Q: The target is a DUF3168 domain-containing protein from Actinomyces sp.

Target sequence: MNAITQTRKLVQSRLREAELRAVDYEPDRLSTPQVVIGAGSPYLQQGETFSTDTLNLRLVCIAQNGPDYQVQRDIDEMIIKVTDVLAGIPQVQTYQVNAPMTLVAENFTAPAVEITTTITIERT

Starting minibinder sequence: SRKPIDLDGVKASAEYDDDDLIIYVTSDSDEVMEKAREYVKERGIEKAYVEILDENGNYIAFRPAN

Structure prediction before any mutation:
Amino acid sequence: MNAITQTRKLVQSRLREAELRAVDYEPDRLSTPQVVIGAGSPYLQQGETFSTDTLNLRLVCIAQNGPDYQVQRDIDEMIIKVTDVLAGIPQVQTYQVNAPMTLVAENFTAPAVEITTTITIERT
Amino acid sequence: SRKPIDLDGVKASAEYDDDDLIIYVTSDSDEVMEKAREYVKERGIEKAYVEILDENGNYIAFRPAN
Repeated sequence: MNAITQTRKLVQSRLREAELRAVDYEPDRLSTPQVVIGAGSPYLQQGETFSTDTLNLRLVCIAQNGPDYQVQRDIDEMIIKVTDVLAGIPQVQTYQVNAPMTLVAENFTAPAVEITTTITIERT
Repeated sequence: SRKPIDLDGVKASAEYDDDDLIIYVTSDSDEVMEKAREYVKERGIEKAYVEILDENGNYIAFRPAN
């Protein structure tokens, strides 16, 4: 198993241990709430040392539809839970929470927020 | 795909997501969680979770079973 896959699985496992439904792929059916782990942009960069790289992940936190006040509270709660998980991973350098948005797909809309994170990985 | 499992009389199903077993139930009780943990322990399953759904299949909660 390569270092990128190991890191994505680590993040997924830590989110699941924190009682968040986390998937490491784009599912055919979007269940809500959930966290979808995706590639950031740029996805992989050379790190500060020859033996390390920087992996950027994009966590799309998708909330259940509902009244505006409930959605706002649910989004904020997901932000805190996810950022607490990331803060507990030593390899995580930083994270950024983008403005909440409406995720729009062909036959589906849901409230969402994107959290990007930068993670140090070791090449072996 | 989800397959029915024998969760000591509790209606349940399960599937693997890669190495993780996901057990699906419709009751959010301590008794159901204990049955899920025993199921996992008896079978030597190293990583498992319970996804709790309402009667319409809507998500309620997600919890470790180990």

All structures and binding effects here are predicted by computation, with no experimental measurement behind them.

What does alanine in place of the binder's Pro64 do?

A: It is expected to hurt relative to the starting design, which remains the reference. On strand 4, proline rests against the target's Glu17 and Glu19. Alanine gives up that packing, and a new backbone hydrogen bond to Glu19 apparently cannot compensate, even with the binder's Tyr59 now touching target Ser31.

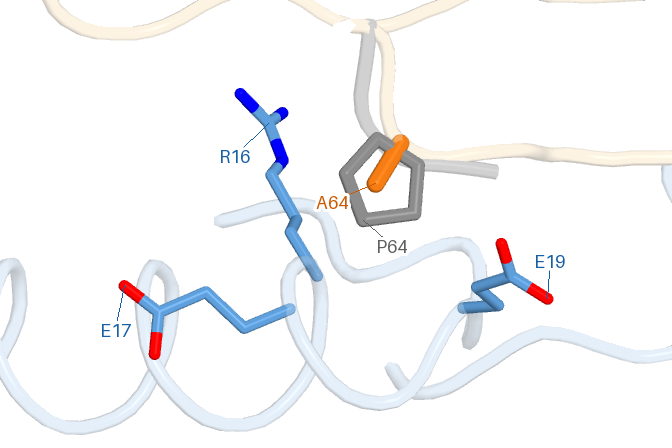
Alanine in place of Pro64 near Arg16, Glu17 and Glu19, with the old side chain gray, the new one orange and target residues blue. These views use one predicted model apiece and draw its polar contacts as dashes; only those that persist from model to model count as bonds in the text.

Q: What about lysine in place of Tyr49, on the binder's strand 3?

A: The calculation strongly disfavors it. The tyrosine lies against Arg16 on a target helix, whereas the mutant has no reliable docked structure. Replacing an aromatic ring with a positive charge beside arginine probably trades packing for repulsion.

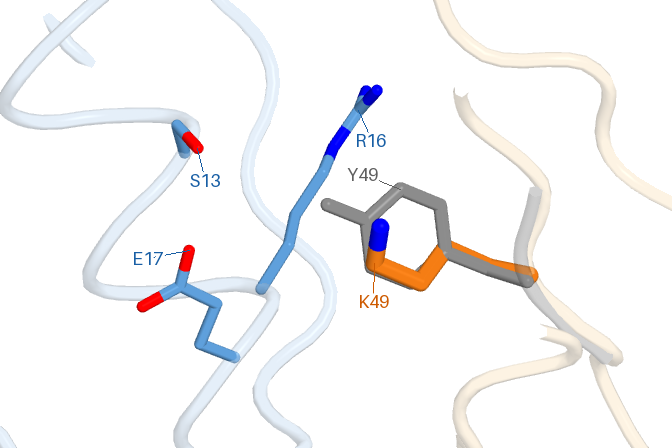
Lysine in place of Tyr49, with target Ser13, Arg16 and Glu17.

Q: And lysine in place of Phe62, on strand 4?

A: That is predicted to be very damaging. Phenylalanine nestles against the target's Arg16, Glu19, Leu20 and Arg21, where a helix gives way to a loop. The mutant cannot be placed with confidence, and a flexible, charged chain seems a poor substitute for the ring.

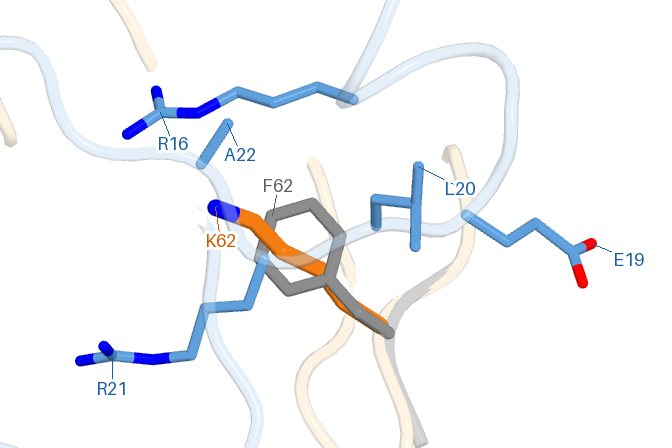
Lysine in place of Phe62, overlaid on the earlier design's pose, with target Arg16, Glu19, Leu20, Arg21 and Ala22.

Q: How does valine in place of Phe62 fare?

A: The predicted effect is strongly negative, and the binding mode is again uncertain. Valine is nonpolar, but it is short and branched, and probably cannot cover the surface the ring does.

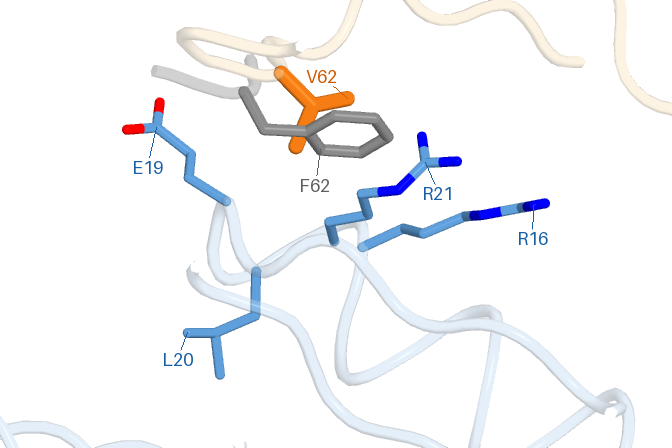
Valine in place of Phe62, with target Arg16, Glu19, Leu20 and Arg21.

Q: What happens with glutamine in place of the binder's Asp20?

A: It is expected to hurt badly. From strand 2, the aspartate forms a salt bridge with target Arg16. Neutral glutamine offers that arginine only a hydrogen bond, which suggests that the negative charge matters.

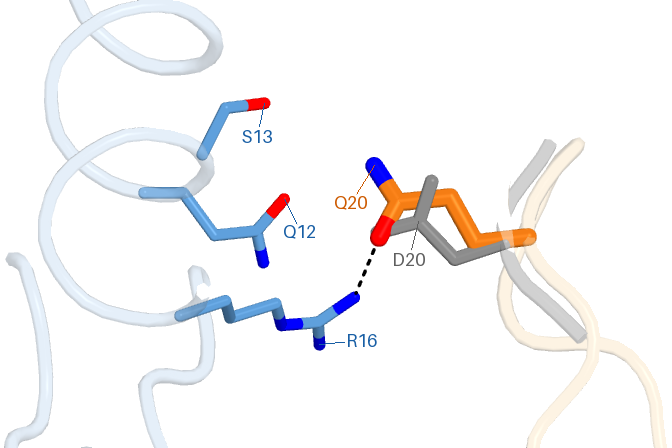
Glutamine in place of Asp20, with target Gln12, Ser13 and Arg16.

Q: What of methionine in place of Tyr59, in a binder loop?

A: It is predicted to be tolerated, with no clear gain, so the reference stays. Methionine leans on the target's Arg21 and Pro33 as tyrosine does, and the binder's Asp17 picks up a contact with target Tyr25. A nonpolar chain can apparently stand in for the ring here.

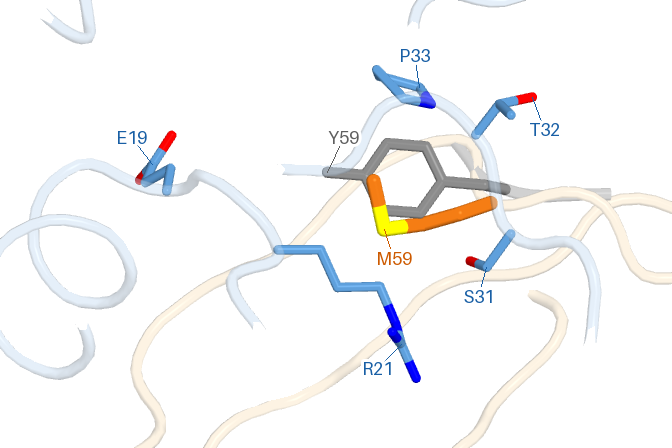
Methionine in place of Tyr59, with target Glu19, Arg21, Ser31, Thr32 and Pro33.

Q: And glutamate in place of Tyr59?

A: The calculation disfavors this mutant. Glutamate still touches target Pro33, but it loses the packing on Arg21 and forms no salt bridge with it. This position seems to want nonpolar surface more than an opposite charge.

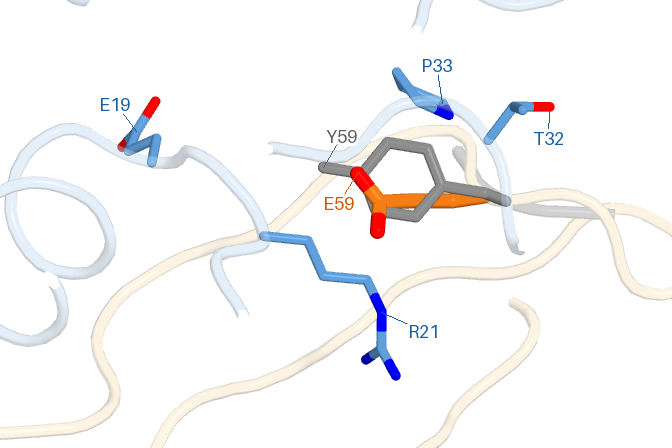
Glutamate in place of Tyr59, with target Glu19, Arg21, Thr32 and Pro33.

Q: What does arginine in place of Phe62 do?

A: It is predicted to be highly damaging, and no dependable model of the complex emerges. Arginine has a flat end, but it would put a positive charge where the ring sits against the target's own Arg16 and Arg21, a likely mismatch.

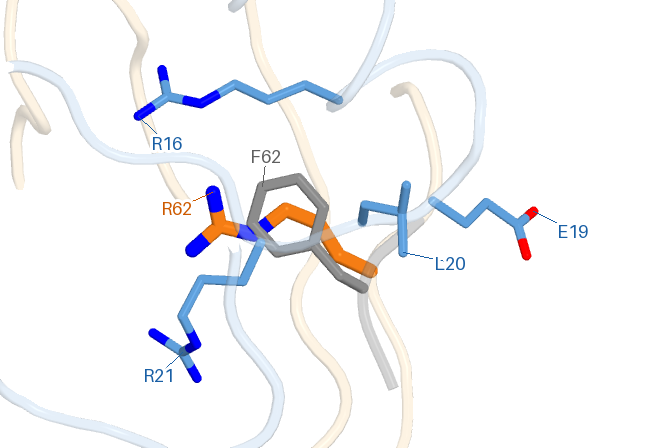
Arginine in place of Phe62, with target Arg16, Glu19, Leu20 and Arg21.

Q: How about aspartate in place of Glu51, on strand 3?

A: This mutation is predicted to be advantageous, and the mutant becomes the reference. Glutamate both packs against target Arg21 and forms a salt bridge with it, while aspartate keeps only the bridge. The contacts alone do not explain the gain, though a shorter side chain may give up less freedom on pairing.

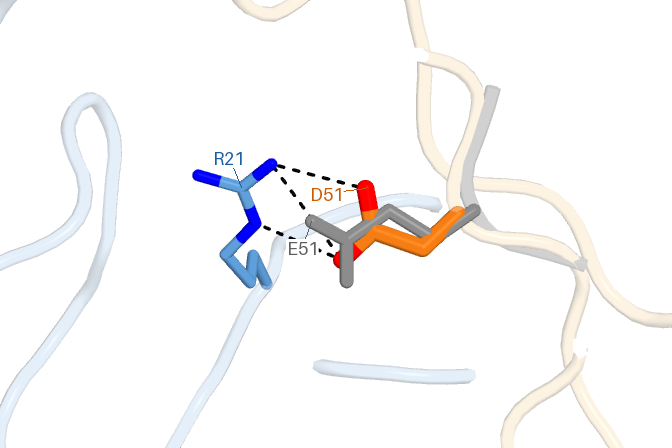
Aspartate in place of Glu51, with target Arg21.

Q: With Asp51 carried forward, what does valine in place of Ile22 do?

A: Its predicted effect is negative. Isoleucine, on the binder's strand 2, only grazes target Arg16, and the smaller valine has no lasting contact with the target. That light touch may count, or isoleucine may help support the binder's sheet.

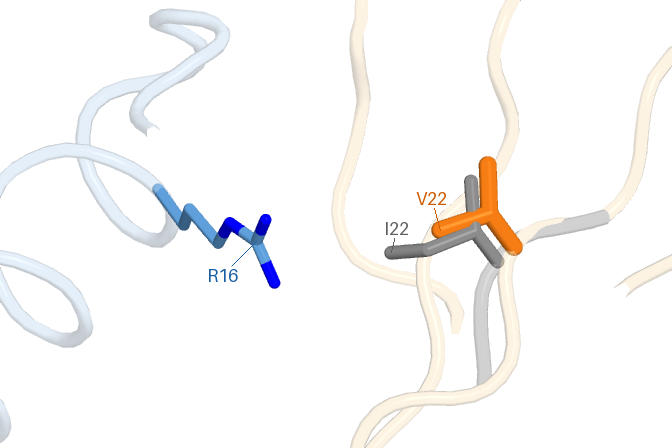
Valine in place of Ile22, with target Arg16.

Q: And asparagine in place of the binder's Arg63?

A: It is strongly disfavored by the calculation. Both side chains, on strand 4, merely brush target Glu19, so direct contacts do not account for the loss. Longer-range attraction to that glutamate, or the shape of the strand, could be involved.

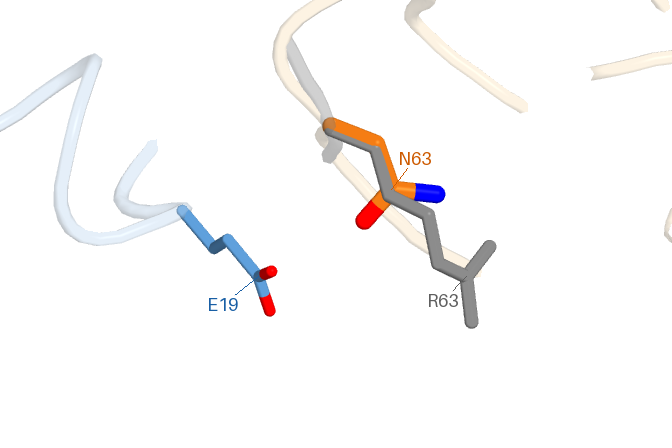
Asparagine in place of Arg63, with target Glu19.

Q: What about tyrosine in place of Phe62?

A: It is expected to hurt a great deal. The ring still meets the target's Arg16, Glu19, Leu20 and Arg21, and tyrosine adds a hydrogen bond to Arg16. Nothing in these contacts explains the result, but the hydroxyl may crowd the site or be costly to remove from water.

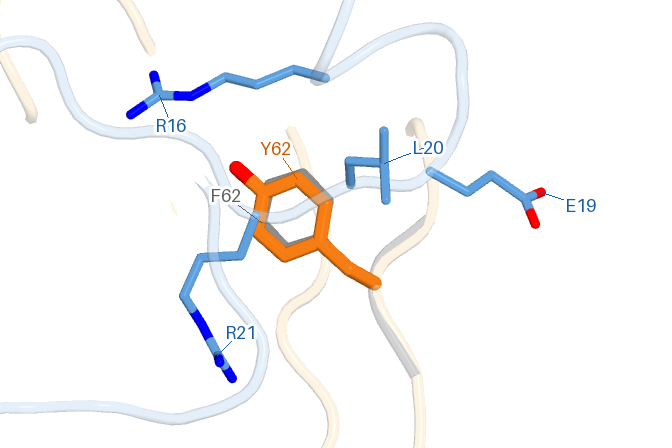
Tyrosine in place of Phe62, with target Arg16, Glu19, Leu20 and Arg21.

Q: And aspartate in place of Phe62?

A: The predicted effect is severely negative, with no trustworthy placement on the target. Although the target's Arg16 and Arg21 could attract an acid, aspartate lacks the ring's broad nonpolar face and might also be repelled by target Glu19.

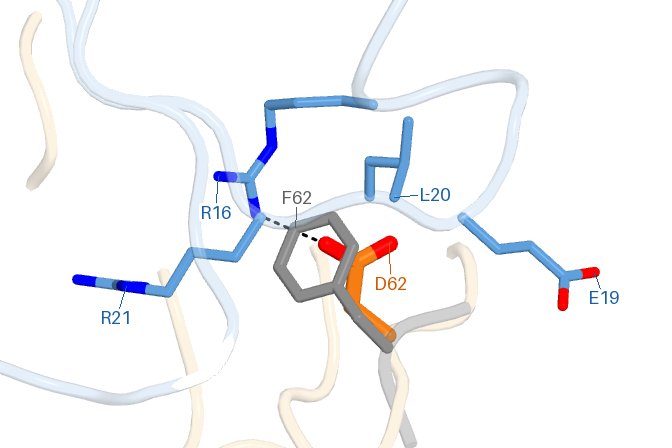
Aspartate in place of Phe62, with target Arg16, Glu19, Leu20 and Arg21.

Q: How does leucine in place of Phe62 compare?

A: The calculation disfavors it heavily. Leucine keeps the packing on the target's Arg16 and Glu19 but no longer reaches Leu20 or Arg21. Being hydrophobic seems insufficient without the ring's size and flat shape.

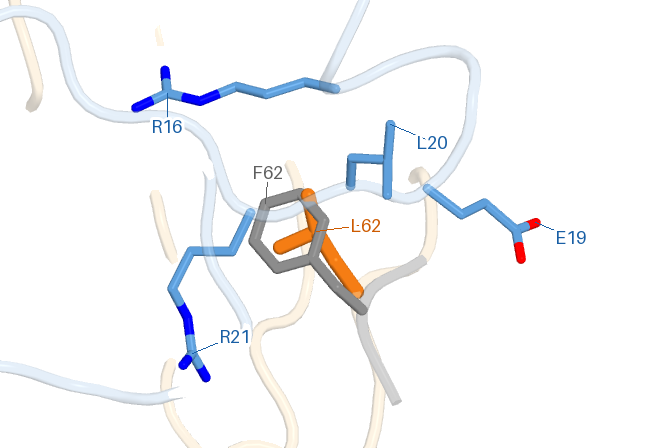
Leucine in place of Phe62, with target Arg16, Glu19, Leu20 and Arg21.

Q: What does glutamate in place of Asp18, in a binder loop, change?

A: It is predicted to be tolerated, about level with the reference, which keeps its aspartate. Either acid forms a salt bridge with Lys9 on the target helix, so the loop and the flexible lysine probably absorb the extra length.

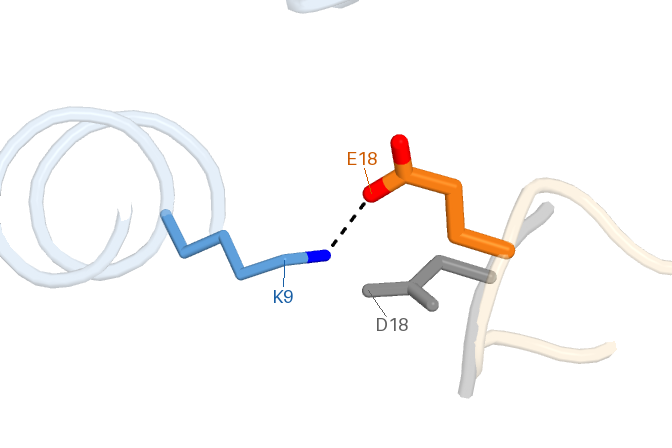
Glutamate in place of Asp18, with target Lys9.

Q: What about valine in place of Phe62, this time alongside Asp51?

A: It is again predicted to be very damaging, and where the mutant would sit remains unclear. Asp51 apparently cannot make up for losing the ring's packing on the target from Arg16 to Arg21.

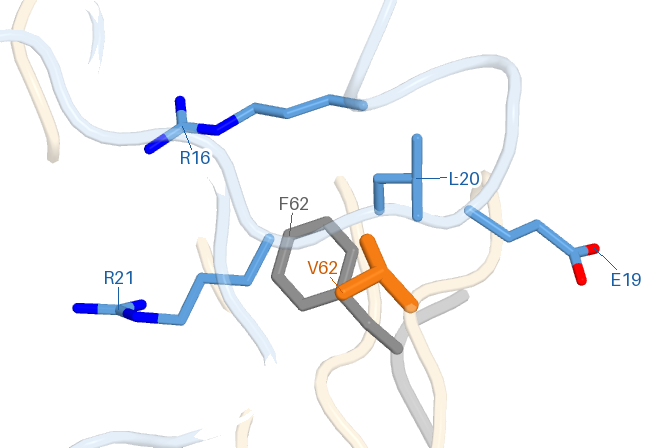
Valine in place of Phe62, with target Arg16, Glu19, Leu20 and Arg21.

Q: And arginine in place of Lys47, on the binder's strand 3?

A: It is expected to hurt. Arginine keeps lysine's hydrogen bond to target Ser13 and adds a salt bridge to target Glu17, so the contacts leave the loss unexplained. An added charge pair does not guarantee better predicted binding.

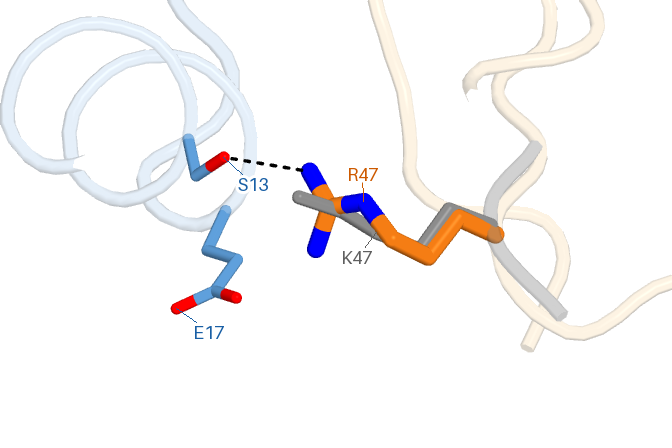
Arginine in place of Lys47, with target Ser13 and Glu17.

Q: What does histidine in place of Tyr49 do?

A: Its predicted effect is strongly negative, and the mutant's position on the target is unreliable. Histidine is aromatic, but its smaller, more polar ring probably makes a poorer platform for target Arg16 than tyrosine does.

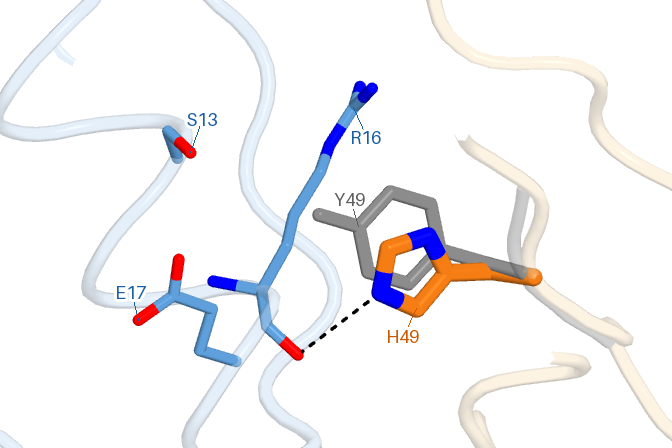
Histidine in place of Tyr49, with target Ser13, Arg16 and Glu17.

Q: What about phenylalanine in place of Tyr59?

A: It is favored by the calculation, and this mutant becomes the reference. The ring packs against the target's Arg21 and Pro33 as before, and the only new interaction looks unhelpful: the binder's Asp18 comes near the like-charged target Asp24. The contacts therefore give no clear reason, although shedding the hydroxyl may suit a site that prefers nonpolar surface.

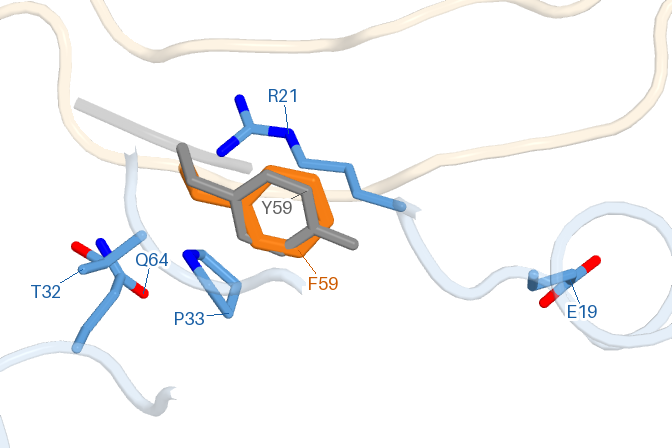
Phenylalanine in place of Tyr59, with target Glu19, Arg21, Thr32, Pro33 and Gln64.

Q: Which design comes out best overall?

A: The one with aspartate in place of Glu51 and phenylalanine in place of Tyr59. The calculation favors it far above the starting design and models its interface with confidence.

Final sequence: SRKPIDLDGVKASAEYDDDDLIIYVTSDSDEVMEKAREYVKERGIEKAYVDILDENGNFIAFRPAN

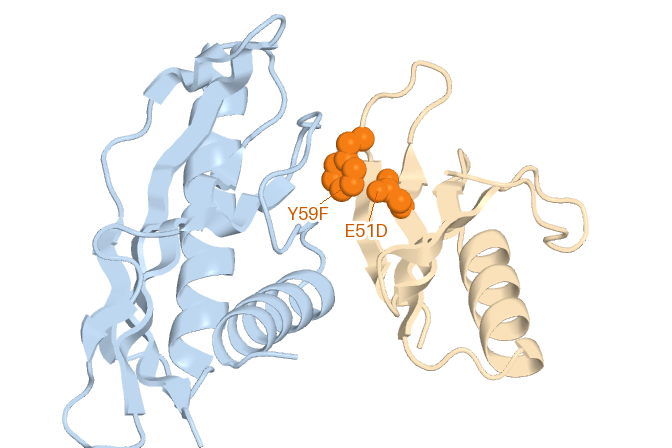
The whole final complex, with the target pale blue, the binder pale orange and the changed side chains, Asp51 and Phe59, as orange spheres.

Q: What does this target want from a binder?

A: The predictions favor rings and acids arranged around the target's Arg16 and Arg21. The binder's Phe62 lies against both arginines, and every replacement tested there, even tyrosine or leucine, is expected to hurt badly. Binder Tyr49 also covers Arg16, and neither lysine nor histidine can take over. At binder position 59, against the target's Arg21 and Pro33, phenylalanine is preferred, tyrosine and methionine are tolerated, and glutamate is disfavored.

Among the binder's acids, Asp17 and Asp20 pair with target Arg16, and Asp20 appears to need its charge. The shorter aspartate is favored at position 51 opposite target Arg21, while either acid serves at position 18 opposite target Lys9.

The predictions also favor keeping the binder's Lys47 by target Ser13 and its Pro64 against target Glu17 and Glu19, along with Ile22 and Arg63 despite their faint contacts. They argue against shrinking the rings at 49 and 62, putting charges where the rings pack, and making a swap just to gain a hydrogen bond or salt bridge.